User: A lone tyrosine, set in a loop, shares this site with several methionines and other nonpolar residues. The target is a scytalone dehydratase-like domain-containing protein from Beauveria, and the binder is a nanobody.

Target: MASDLLQAEPSLRRVTFMWSKAYDTKDWALLASICADEMWICYDKLNMGISSQKMPKEDFIAMLSSSHLLGNPKVSTQHFLGNALFEAVQTKESEIDVVCGEWQIMASHQRVLPDGEMKCWLSQGYLKHFYQRVGAEWKLYGIEPSIVLMNAQGVIEDIFVLQ

Starting nanobody: QVQLQESGGGLVQPGGSLRLSCAASGFTFNGFFMNWVRQAPEKGLEWVSAILQLFGLKYYKDSVKGRFTVSRDNAKNTLYLQMNSLKPEDAAQYYCAKSLDVDDVENAYRGQGTQVTVSS

The two are predicted to dock like this:
């Protein structure tokens, strides 16, 4: 029902905001609190030969929080969210069970290297978040990025280096 | 159940090449650091290379940069290490390892390994 989707939308927007804030503030407990127990990560739109996959949320968070990704204190990010459209994609027993939100997103990255040099990387595109109803709550269940301007400024390789 | 099976080792002359393979099952590569580590006789584990396919990020120990190339085949769920310009100091048992961080190789799940011998 369109009315049911409209009623869910504030909760869905809150989940995606908390996702971006968790990434940018490195709050992995916050991230765990808004994720479903099993995550669906889909990279098909990146054209990098990467298959979609399911993983426990603990593995997803451990990968992101590694010292070579977002866990590195010398890496700063802001995932800036734009407008979104929402579509019910699964119904269970006449209730919406899964929703897709397609967001405009701009992700800024900054890395301070050991010699003090600063590197930047800006990417822009669309991001699908999939939300699953879990009891009375909505949880982030799936992530599907679609990059339009992969390297609007800088390159990803300058941010996530070993040294 | 996670399983890693290394292969492709052997005996080569200095300056030769080998391509190691690591077949994986029980998990999907894309969201993990997949590593190559090696152990020479009476030495500890030494990290060699890693790949995080999610972002196309590849990492190499300085002593192998320009000689070794890590890659993967998504359809086969297989990790590769192309080793060129092999030196006697590269001789070791080579393992692939799944890890949550590149530096955490002692806690990584790894296979049984494949032997690389470099001699004239």
């Amino acid at each position: 029902m369109a009315s049911d989707l409209l009623q869910a939308e504030p909760s869905l927007r809150r989940v995606t905001f908390m996702w971006s804030k968790a990434y940018d503030t490195k709050d992995w407990a916050l991230l765990a609190s808004i994720c479903a127990d099993e995550m669906w990560i889909c990279y098909d739109k990146l054209n990098m030969g990467i298959s979609s996959q399911k993983m426990p949320k603990e593995d997803f968070i451990a990968m992101l929080s590694s010292s070579h990704l977002l866990g590195n204190p010398k890496v700063s990010t802001q995932h800036f969210l734009g407008n979104a459209l929402f579509e019910a994609v699964q119904t269970k027993e006449s209730e919406i069970d899964v929703v897709c939100g397609e967001w405009q997103i701009m992700a800024s990255h900054q890395r301070v290297l050991p010699d003090g040099e600063m590197k930047c990387w800006l990417s822009q595109g669309y991001l699908k978040h999939f939300y699953q109803r879990v009891g009375a709550e909505w949880k982030l269940y799936g992530i599907e990025p679609s990059i339009v301007l992969m390297n609007a400024q800088g390159v990803i390789e300058d941010i996530f280096v070993l040294q | 159940q996670v399983q890693l099976q290394e292969s492709g080792g052997g005996l080569v002359q200095p300056g030769g090449s080998l391509r190691l393979s690591c077949a994986a099952s029980g998990f999907t590569f894309n969201g993990f650091f997949m590593n190559w580590v090696r152990q020479a006789p009476e030495k500890g584990l030494e990290w060699v290379s890693a790949i995080l396919q999610l972002f196309g990020l590849k990492y190499y120990k300085d002593s192998v940069k320009g000689r070794f190339t890590v890659s993967r085949d998504n359809a086969k769920n297989t990790l590769y290490l192309q080793m060129n310009s092999l030196k006697p100091e590269d001789a070791a048992q080579y393992y692939c390892a799944k890890s949550l961080d590149v530096d955490d190789v002692e806690n990584a799940y790894r296979g049984q390994g494949t032997q690389v011998t470099v001699s004239s």

How do they meet?

Advisor: The structures and outcomes here are computed, not measured, and may be mistaken. Numbering runs sequentially along each chain, without an antibody scheme. Of the nanobody's binding loops, CDR1 lies by target Gln53 and Asp59, CDR2 covers target Tyr43, Met63, Leu69 and Phe160, and CDR3 reaches target Ala62, Ser67 and His68.

User: In CDR1, Gly31 only grazes target Gln53, Met55 and Met63. What does Gly31 to Ala do?

Advisor: The candidate ranks higher and becomes the reference, the design that further replacements build on and are compared with. Ala31 rests against target Met55 and Asp59, so its methyl group probably fills a small gap between strand and helix.

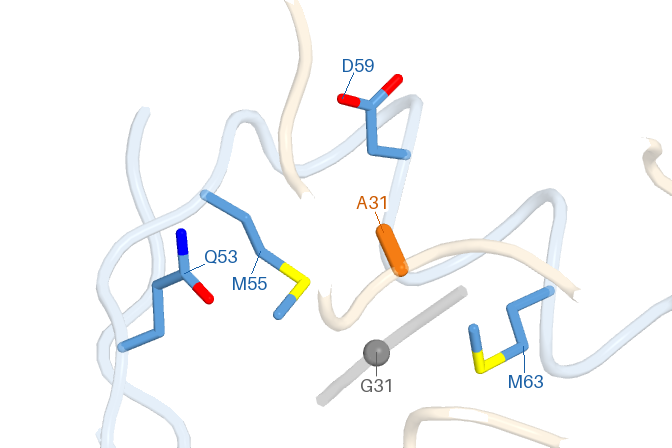
Gly31 to Ala, with the old residue gray, the new side chain orange, and target Gln53, Met55, Asp59 and Met63 blue. Throughout, dashed lines are the polar contacts of just the one model drawn; the description keeps to bonds found in a majority of the models.

User: What about Phe32 to Tyr, Leu52 to Phe and Leu54 to Phe? Phe32 touches target Asp59, while in CDR2 Leu52 meets target Leu69, and Leu54 target Tyr43 and Met63.

Advisor: Predicted affinity falls sharply, and the reference stays. No reliable pose emerges. The rings may be too bulky where the leucines sit, but no replacement can be blamed individually.

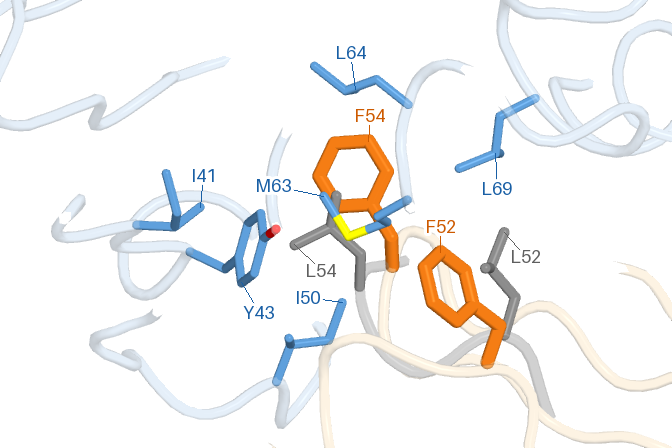
Leu54 to Phe and Leu52 to Phe, near target Tyr43, Met63 and Leu69.

User: And Ala31 to Ser, where the methyl meets target Met55 and Asp59?

Advisor: It scores below the reference, so alanine stays. Its placement is uncertain, but a hydroxyl may be costly to bury beside methionine.

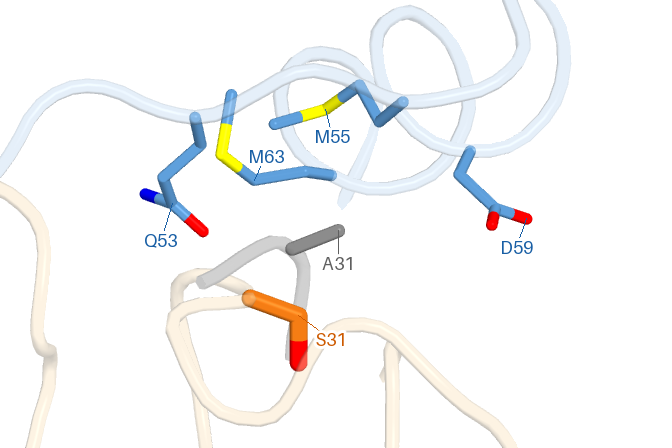
Ala31 to Ser, beside target Gln53, Met55, Asp59 and Met63.

User: Consider Phe29 to Tyr, Tyr59 to Arg and Leu100 to Tyr. Phe29 brushes target Gln53, Tyr59 hydrogen-bonds to the target's Phe160 backbone and touches its Leu162, and Leu100 meets target Ala62.

Advisor: That candidate ranks far lower and is dropped. With all three loops changed and no dependable structure, the cause remains open.

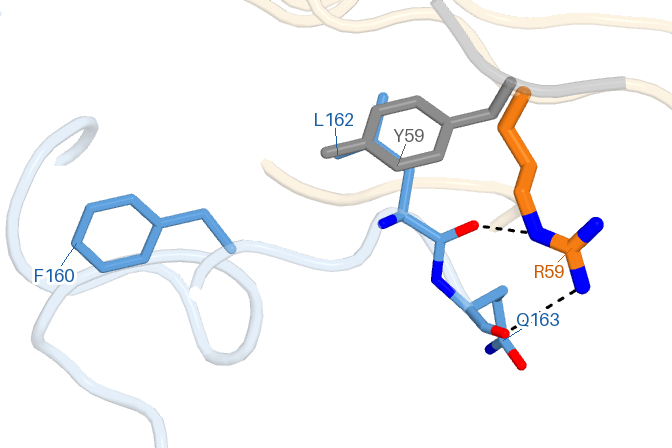
Tyr59 to Arg, with target Phe160, Leu162 and Gln163.

User: How about Ala31 to Trp, Gln53 to Phe and Tyr59 to Phe? Binder Ala31 sits on target Met55 and Asp59, binder Gln53 skims target Ile50 and Met63, and Tyr59 has that backbone bond.

Advisor: The modelled interaction gets weaker, so none is kept. In a shifted pose, Trp31 reaches target Ile41, Tyr43, Gln53, Met55 and Met63, and Phe53 meets target Ile50. Phe59 touches target His68, Val161 and Leu162 but lacks the bonding hydroxyl, and binder Thr28 loses its hydrogen bond to target Asp59. Making room for the rings may cost more than their packing returns.

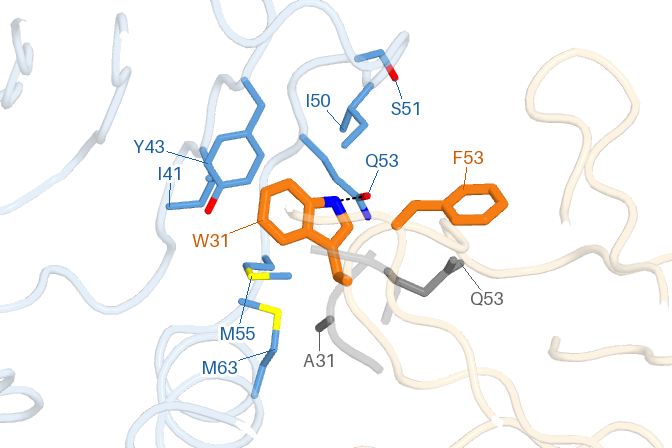
Ala31 to Trp and Gln53 to Phe, among target Tyr43, Ile50, Met55 and Met63.

User: What follows from Asn30 to Ser, Leu100 to Lys and Val102 to Ala? Asn30 hydrogen-bonds to target Ser51 and Gln53. In CDR3, Leu100 touches target Ala62, and Val102 target His68 and Leu162.

Advisor: Predicted binding is improved, making this the reference. Ser30 gives up those bonds but still touches target Gln53, and Ala102 keeps valine's partners. Lys100 stays on target Ala62, while its backbone and binder Asp101 gain hydrogen bonds to target Ser66. A closer polar fit along that loop may explain the gain, though no replacement is isolated.

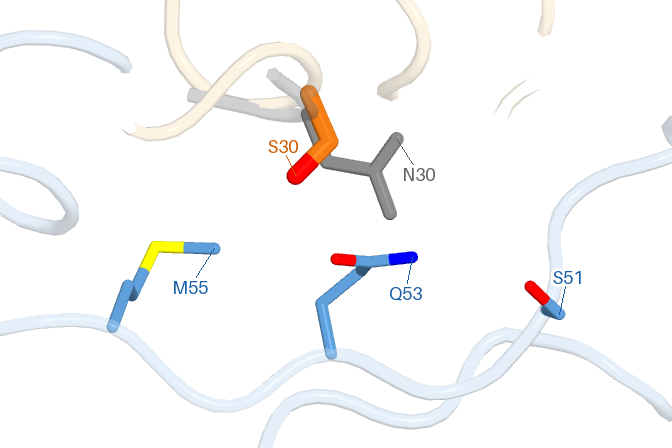
Asn30 to Ser, beside target Ser51, Gln53 and Met55.

User: Suppose CDR2 takes Leu52 to Arg, Phe55 to Ser and Tyr59 to Pro. Leu52 now contacts target Met63 and Leu69, Phe55 target Ile156 and Phe160, and Tyr59 target Phe160 through Leu162.

Advisor: It scores far below the reference and is set aside. The nanobody moves, with Arg52 bonding to the backbone of target Val161, while Ser55 and Pro59 find no lasting partner. Stripping nonpolar side chains from a greasy surface is the likely cost.

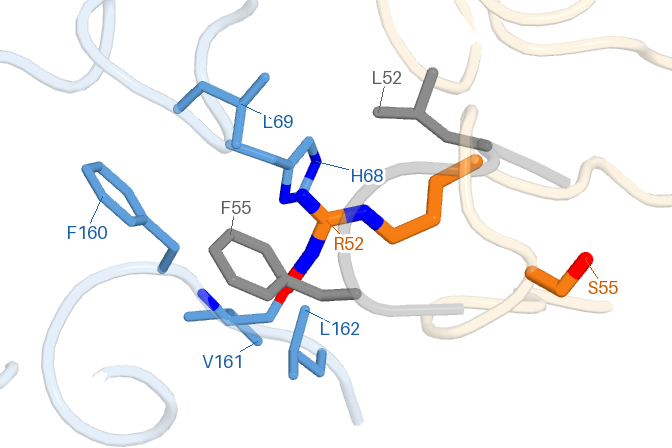
Leu52 to Arg and Phe55 to Ser near target Leu69, Phe160 and Val161, with the old binder laid onto the new pose.

User: And Leu52 to Met, Gln53 to Gly and Tyr59 to Arg? Leu52 and Tyr59 have those same partners, and binder Gln53 leans on target Ile50.

Advisor: Predicted affinity rises, and all three enter the reference. Met52 touches target Leu69, Gly53 lies lightly by target Met48 through Ile50, and Arg59 meets target Gln163. The pose shifts, adding CDR1 contacts: the Thr28 backbone bonds to target Asp59, Ser30 meets target Ile50, and Phe32 reaches target Ala62. The benefit may come from this reseating as a whole.

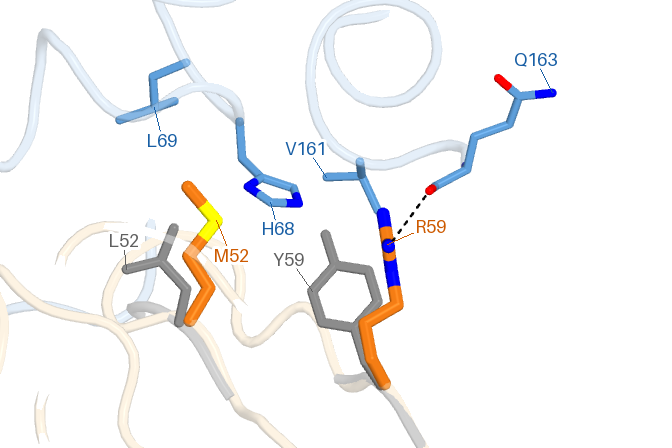
Tyr59 to Arg and Leu52 to Met near target Leu69 and Gln163, with the old binder laid onto the new pose.

User: With Arg59 against target Gln163, what does Arg59 to Phe do alone?

Advisor: It ranks lower, so arginine remains. The ring lies on target Phe160, Val161 and Leu162, but those new CDR1 contacts disappear. Packing at this edge seems to draw the nanobody away from the other.

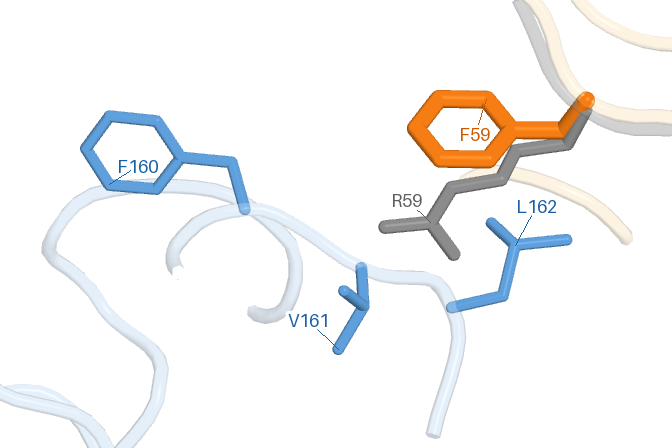
Arg59 to Phe by target Phe160, Val161 and Leu162, with the old binder laid onto the new pose.

User: And Arg59 to Gln, starting from the same contact?

Advisor: Predicted binding is essentially unchanged, and the reference stands. Gln59 only brushes target His68, while binder Phe55 picks up target Leu162. Apparently neither arginine's charge nor its contact is essential.

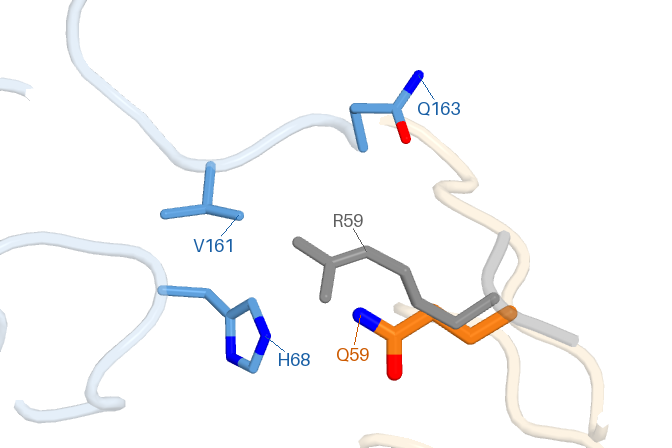
Arg59 to Gln, with target His68, Val161 and Gln163.

User: What of Ala31 to Leu, Arg59 to Tyr and Ala102 to Pro? Ala31 now touches target Met63, Arg59 meets target Gln163, and Ala102 grazes target His68.

Advisor: The modelled interaction gets much weaker, and the candidate is dropped. Leu31 contacts target Met55, Asp59 and Met63, Tyr59 regains its bond to target Phe160, and Pro102 meets target His68 and Leu162. However, the pose moves and binder Thr28 loses its hold on target Met55 and Asp59, perhaps because leucine wedges CDR1 outward.

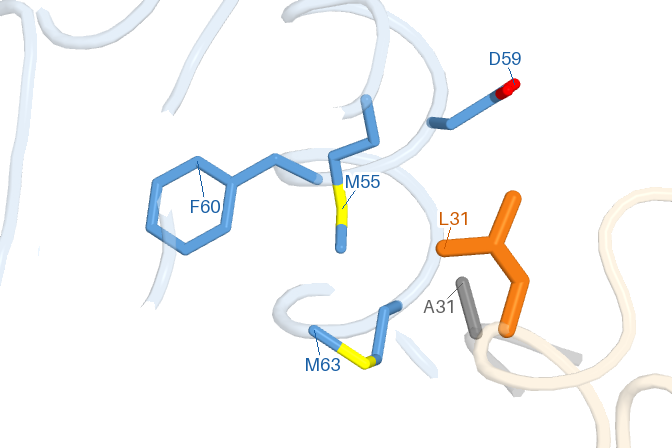
Ala31 to Leu, among target Met55, Asp59, Phe60 and Met63.

User: Take Thr28 to Met, Ala31 to Leu and Phe55 to His. Thr28 bonds to target Asp59 through side chain and backbone, and Ala31 touches target Met63. Phe55 covers target Met48, Ile156 and Phe160, and shares a backbone hydrogen bond with that Met48.

Advisor: This ranks far below the reference, which stays. No pose is trustworthy, though losing threonine's hydroxyl, crowding position 31 and putting a polar ring on a nonpolar patch could each contribute.

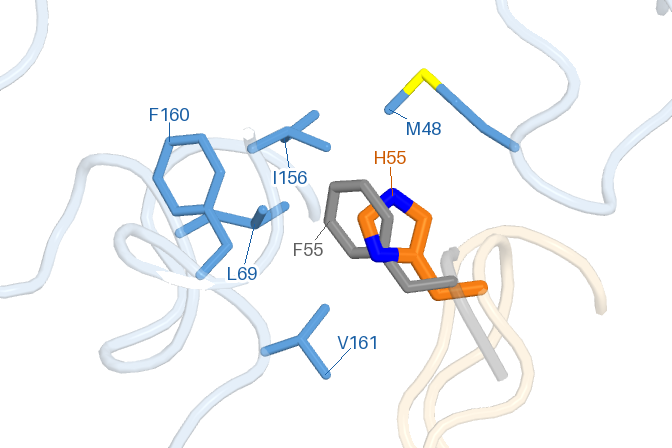
Phe55 to His near target Met48, Ile156 and Phe160, with the variant laid onto the earlier pose.

User: Binder Phe33 rests on target His68. How does Phe33 to Tyr fare?

Advisor: Predicted binding is reduced, so phenylalanine is kept. Tyr33 retains the packing and adds a hydrogen bond to target His68, so the contacts don't explain the loss. Possibly the bond fails to repay taking the hydroxyl out of water.

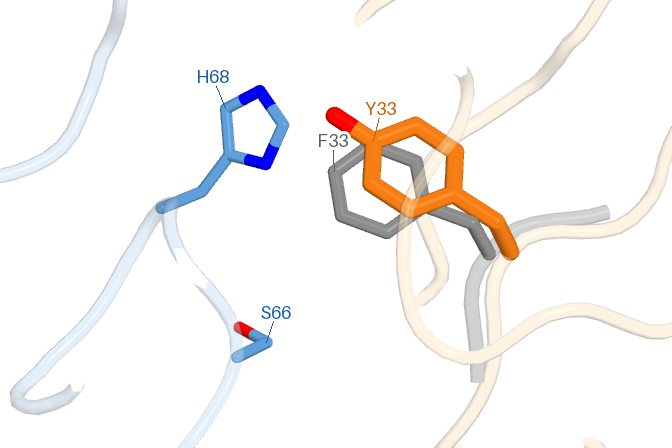
Phe33 to Tyr, beside target Ser66 and His68.

User: What about Phe32 to Asn, Leu54 to Val and Lys100 to Thr? Phe32 lies on target Asp59 and Ala62, Leu54 nestles among target Tyr43, Met48, Ile50, Met63 and Leu69, and Lys100 bonds to target Ser65 and Ser66.

Advisor: Predicted affinity falls steeply, and none is carried forward. In an altered pose, Asn32 and Thr100 make no stable contact, and Val54 reaches only target Tyr43 and Met63. These shorter side chains probably cannot span the same gaps.

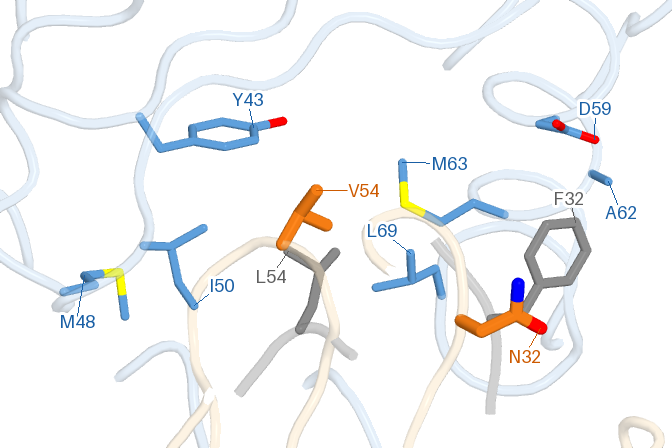
Leu54 to Val and Phe32 to Asn, with target Tyr43, Asp59, Ala62 and Met63.

User: And Ala31 to Leu, Phe32 to His and Leu54 to Phe? Ala31 and Phe32 face the target helix carrying Asp59, Ala62 and Met63, and Leu54 occupies that nonpolar cluster.

Advisor: The candidate scores far lower, leaving the reference in place. It has no convincing pose. Enlarging two neighbours of target Met63 may overfill the space, though the histidine could also matter.

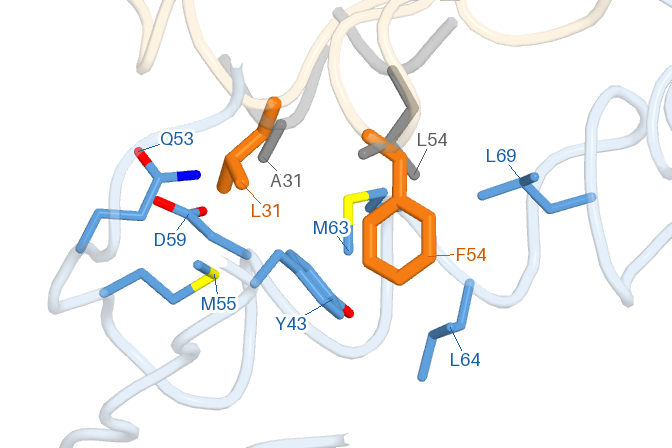
Leu54 to Phe and Ala31 to Leu, around target Tyr43, Met55, Met63 and Leu69.

User: Phe32 contacts target Asp59 and Ala62. What happens with Phe32 to Arg alone?

Advisor: Predicted binding is greatly reduced, so Phe32 stays. Arg32 forms no salt bridge with the aspartate, nor any other persistent contact. The nanobody shifts, and its Thr28 loses the backbone bond to target Asp59. A flat ring against the helix probably steadies CDR1 in a way a flexible, charged chain cannot.

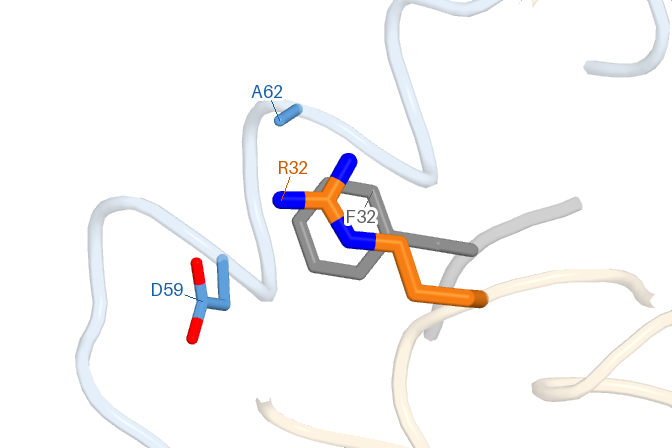
Phe32 to Arg, beside target Asp59 and Ala62.

User: Consider Ala31 to Arg, Phe55 to Lys and Lys100 to His. Ala31 meets target Met63, Phe55 target Met48, Ile156 and Phe160, and Lys100 target Ser65 and Ser66.

Advisor: It ranks much lower and is discarded. The binding geometry is unresolved. Charges facing nonpolar surfaces are a plausible cost, but this candidate cannot separate them from the histidine.

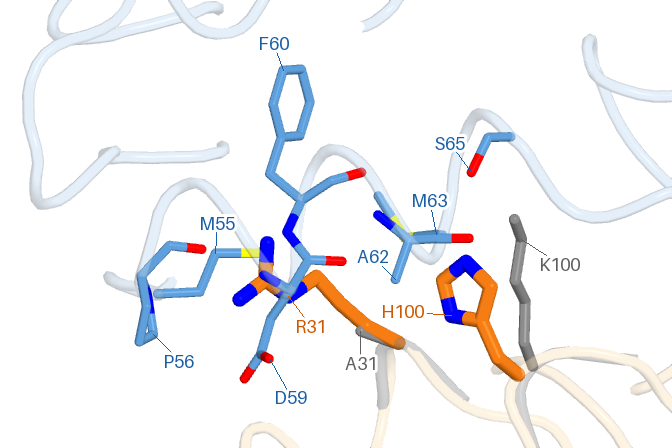
Lys100 to His and Ala31 to Arg near target Asp59, Ala62, Met63 and Ser65, with the variant laid onto the earlier pose.

User: And Lys100 to His by itself, where lysine bonds to target Ser65 and, through its backbone, to target Ser66?

Advisor: The modelled interaction gets far weaker, and lysine is retained. His100 bonds to the backbone of target Ala62 and touches target Ser66, but lysine's serine bonds are gone. Binder Thr28, Ser30 and Phe32 also lose contacts, suggesting that lysine's reach helps seat the whole nanobody.

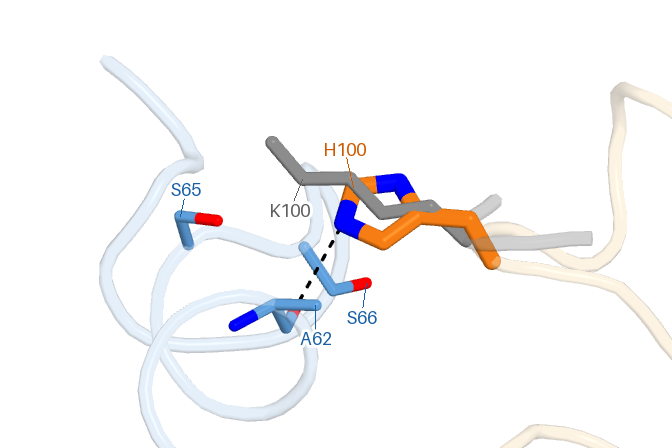
Lys100 to His, with target Ala62, Ser65 and Ser66.

User: Which design comes out best overall?

Advisor: The standing reference, carrying Asn30 to Ser, Gly31 to Ala, Leu52 to Met, Gln53 to Gly, Tyr59 to Arg, Leu100 to Lys and Val102 to Ala. It ranks far higher than the start, with moderate confidence in its predicted interface.

Its sequence: QVQLQESGGGLVQPGGSLRLSCAASGFTFSAFFMNWVRQAPEKGLEWVSAIMGLFGLKRYKDSVKGRFTVSRDNAKNTLYLQMNSLKPEDAAQYYCAKSKDADDVENAYRGQGTQVTVSS

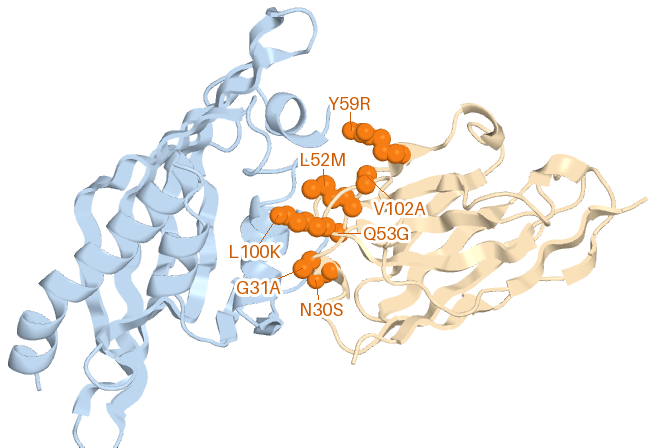
The whole final complex, with the target pale blue, the binder pale orange and side chains that differ from the start as orange spheres.

User: What does this target want from a binder?

Advisor: The predictions favor a nonpolar centre in CDR2, with Leu54 among target Tyr43, Met63 and Leu69, Phe55 over target Met48, Ile156 and Phe160, and Met52 and Gly53 alongside. These positions change only in combinations, so their individual preferences are tentative.

Along the target's Asp59 to Met63 helix, they favor a hydrogen-bonding Thr28, a small nonpolar Ala31 and the ring of Phe32. Against target His68, phenylalanine suits position 33 better than tyrosine. Target Ser65 through Ser67 pair with the polar binder residues Lys100 and Asp101, and binder position 59 does better with arginine or glutamine than with phenylalanine.

They argue against serine at binder position 31, arginine at 32 and histidine at 100 and, less directly, against bulk at 31 or 54 and polar side chains at 55. Above all, they disfavor extra local contacts that come at the expense of CDR1's seat on the helix.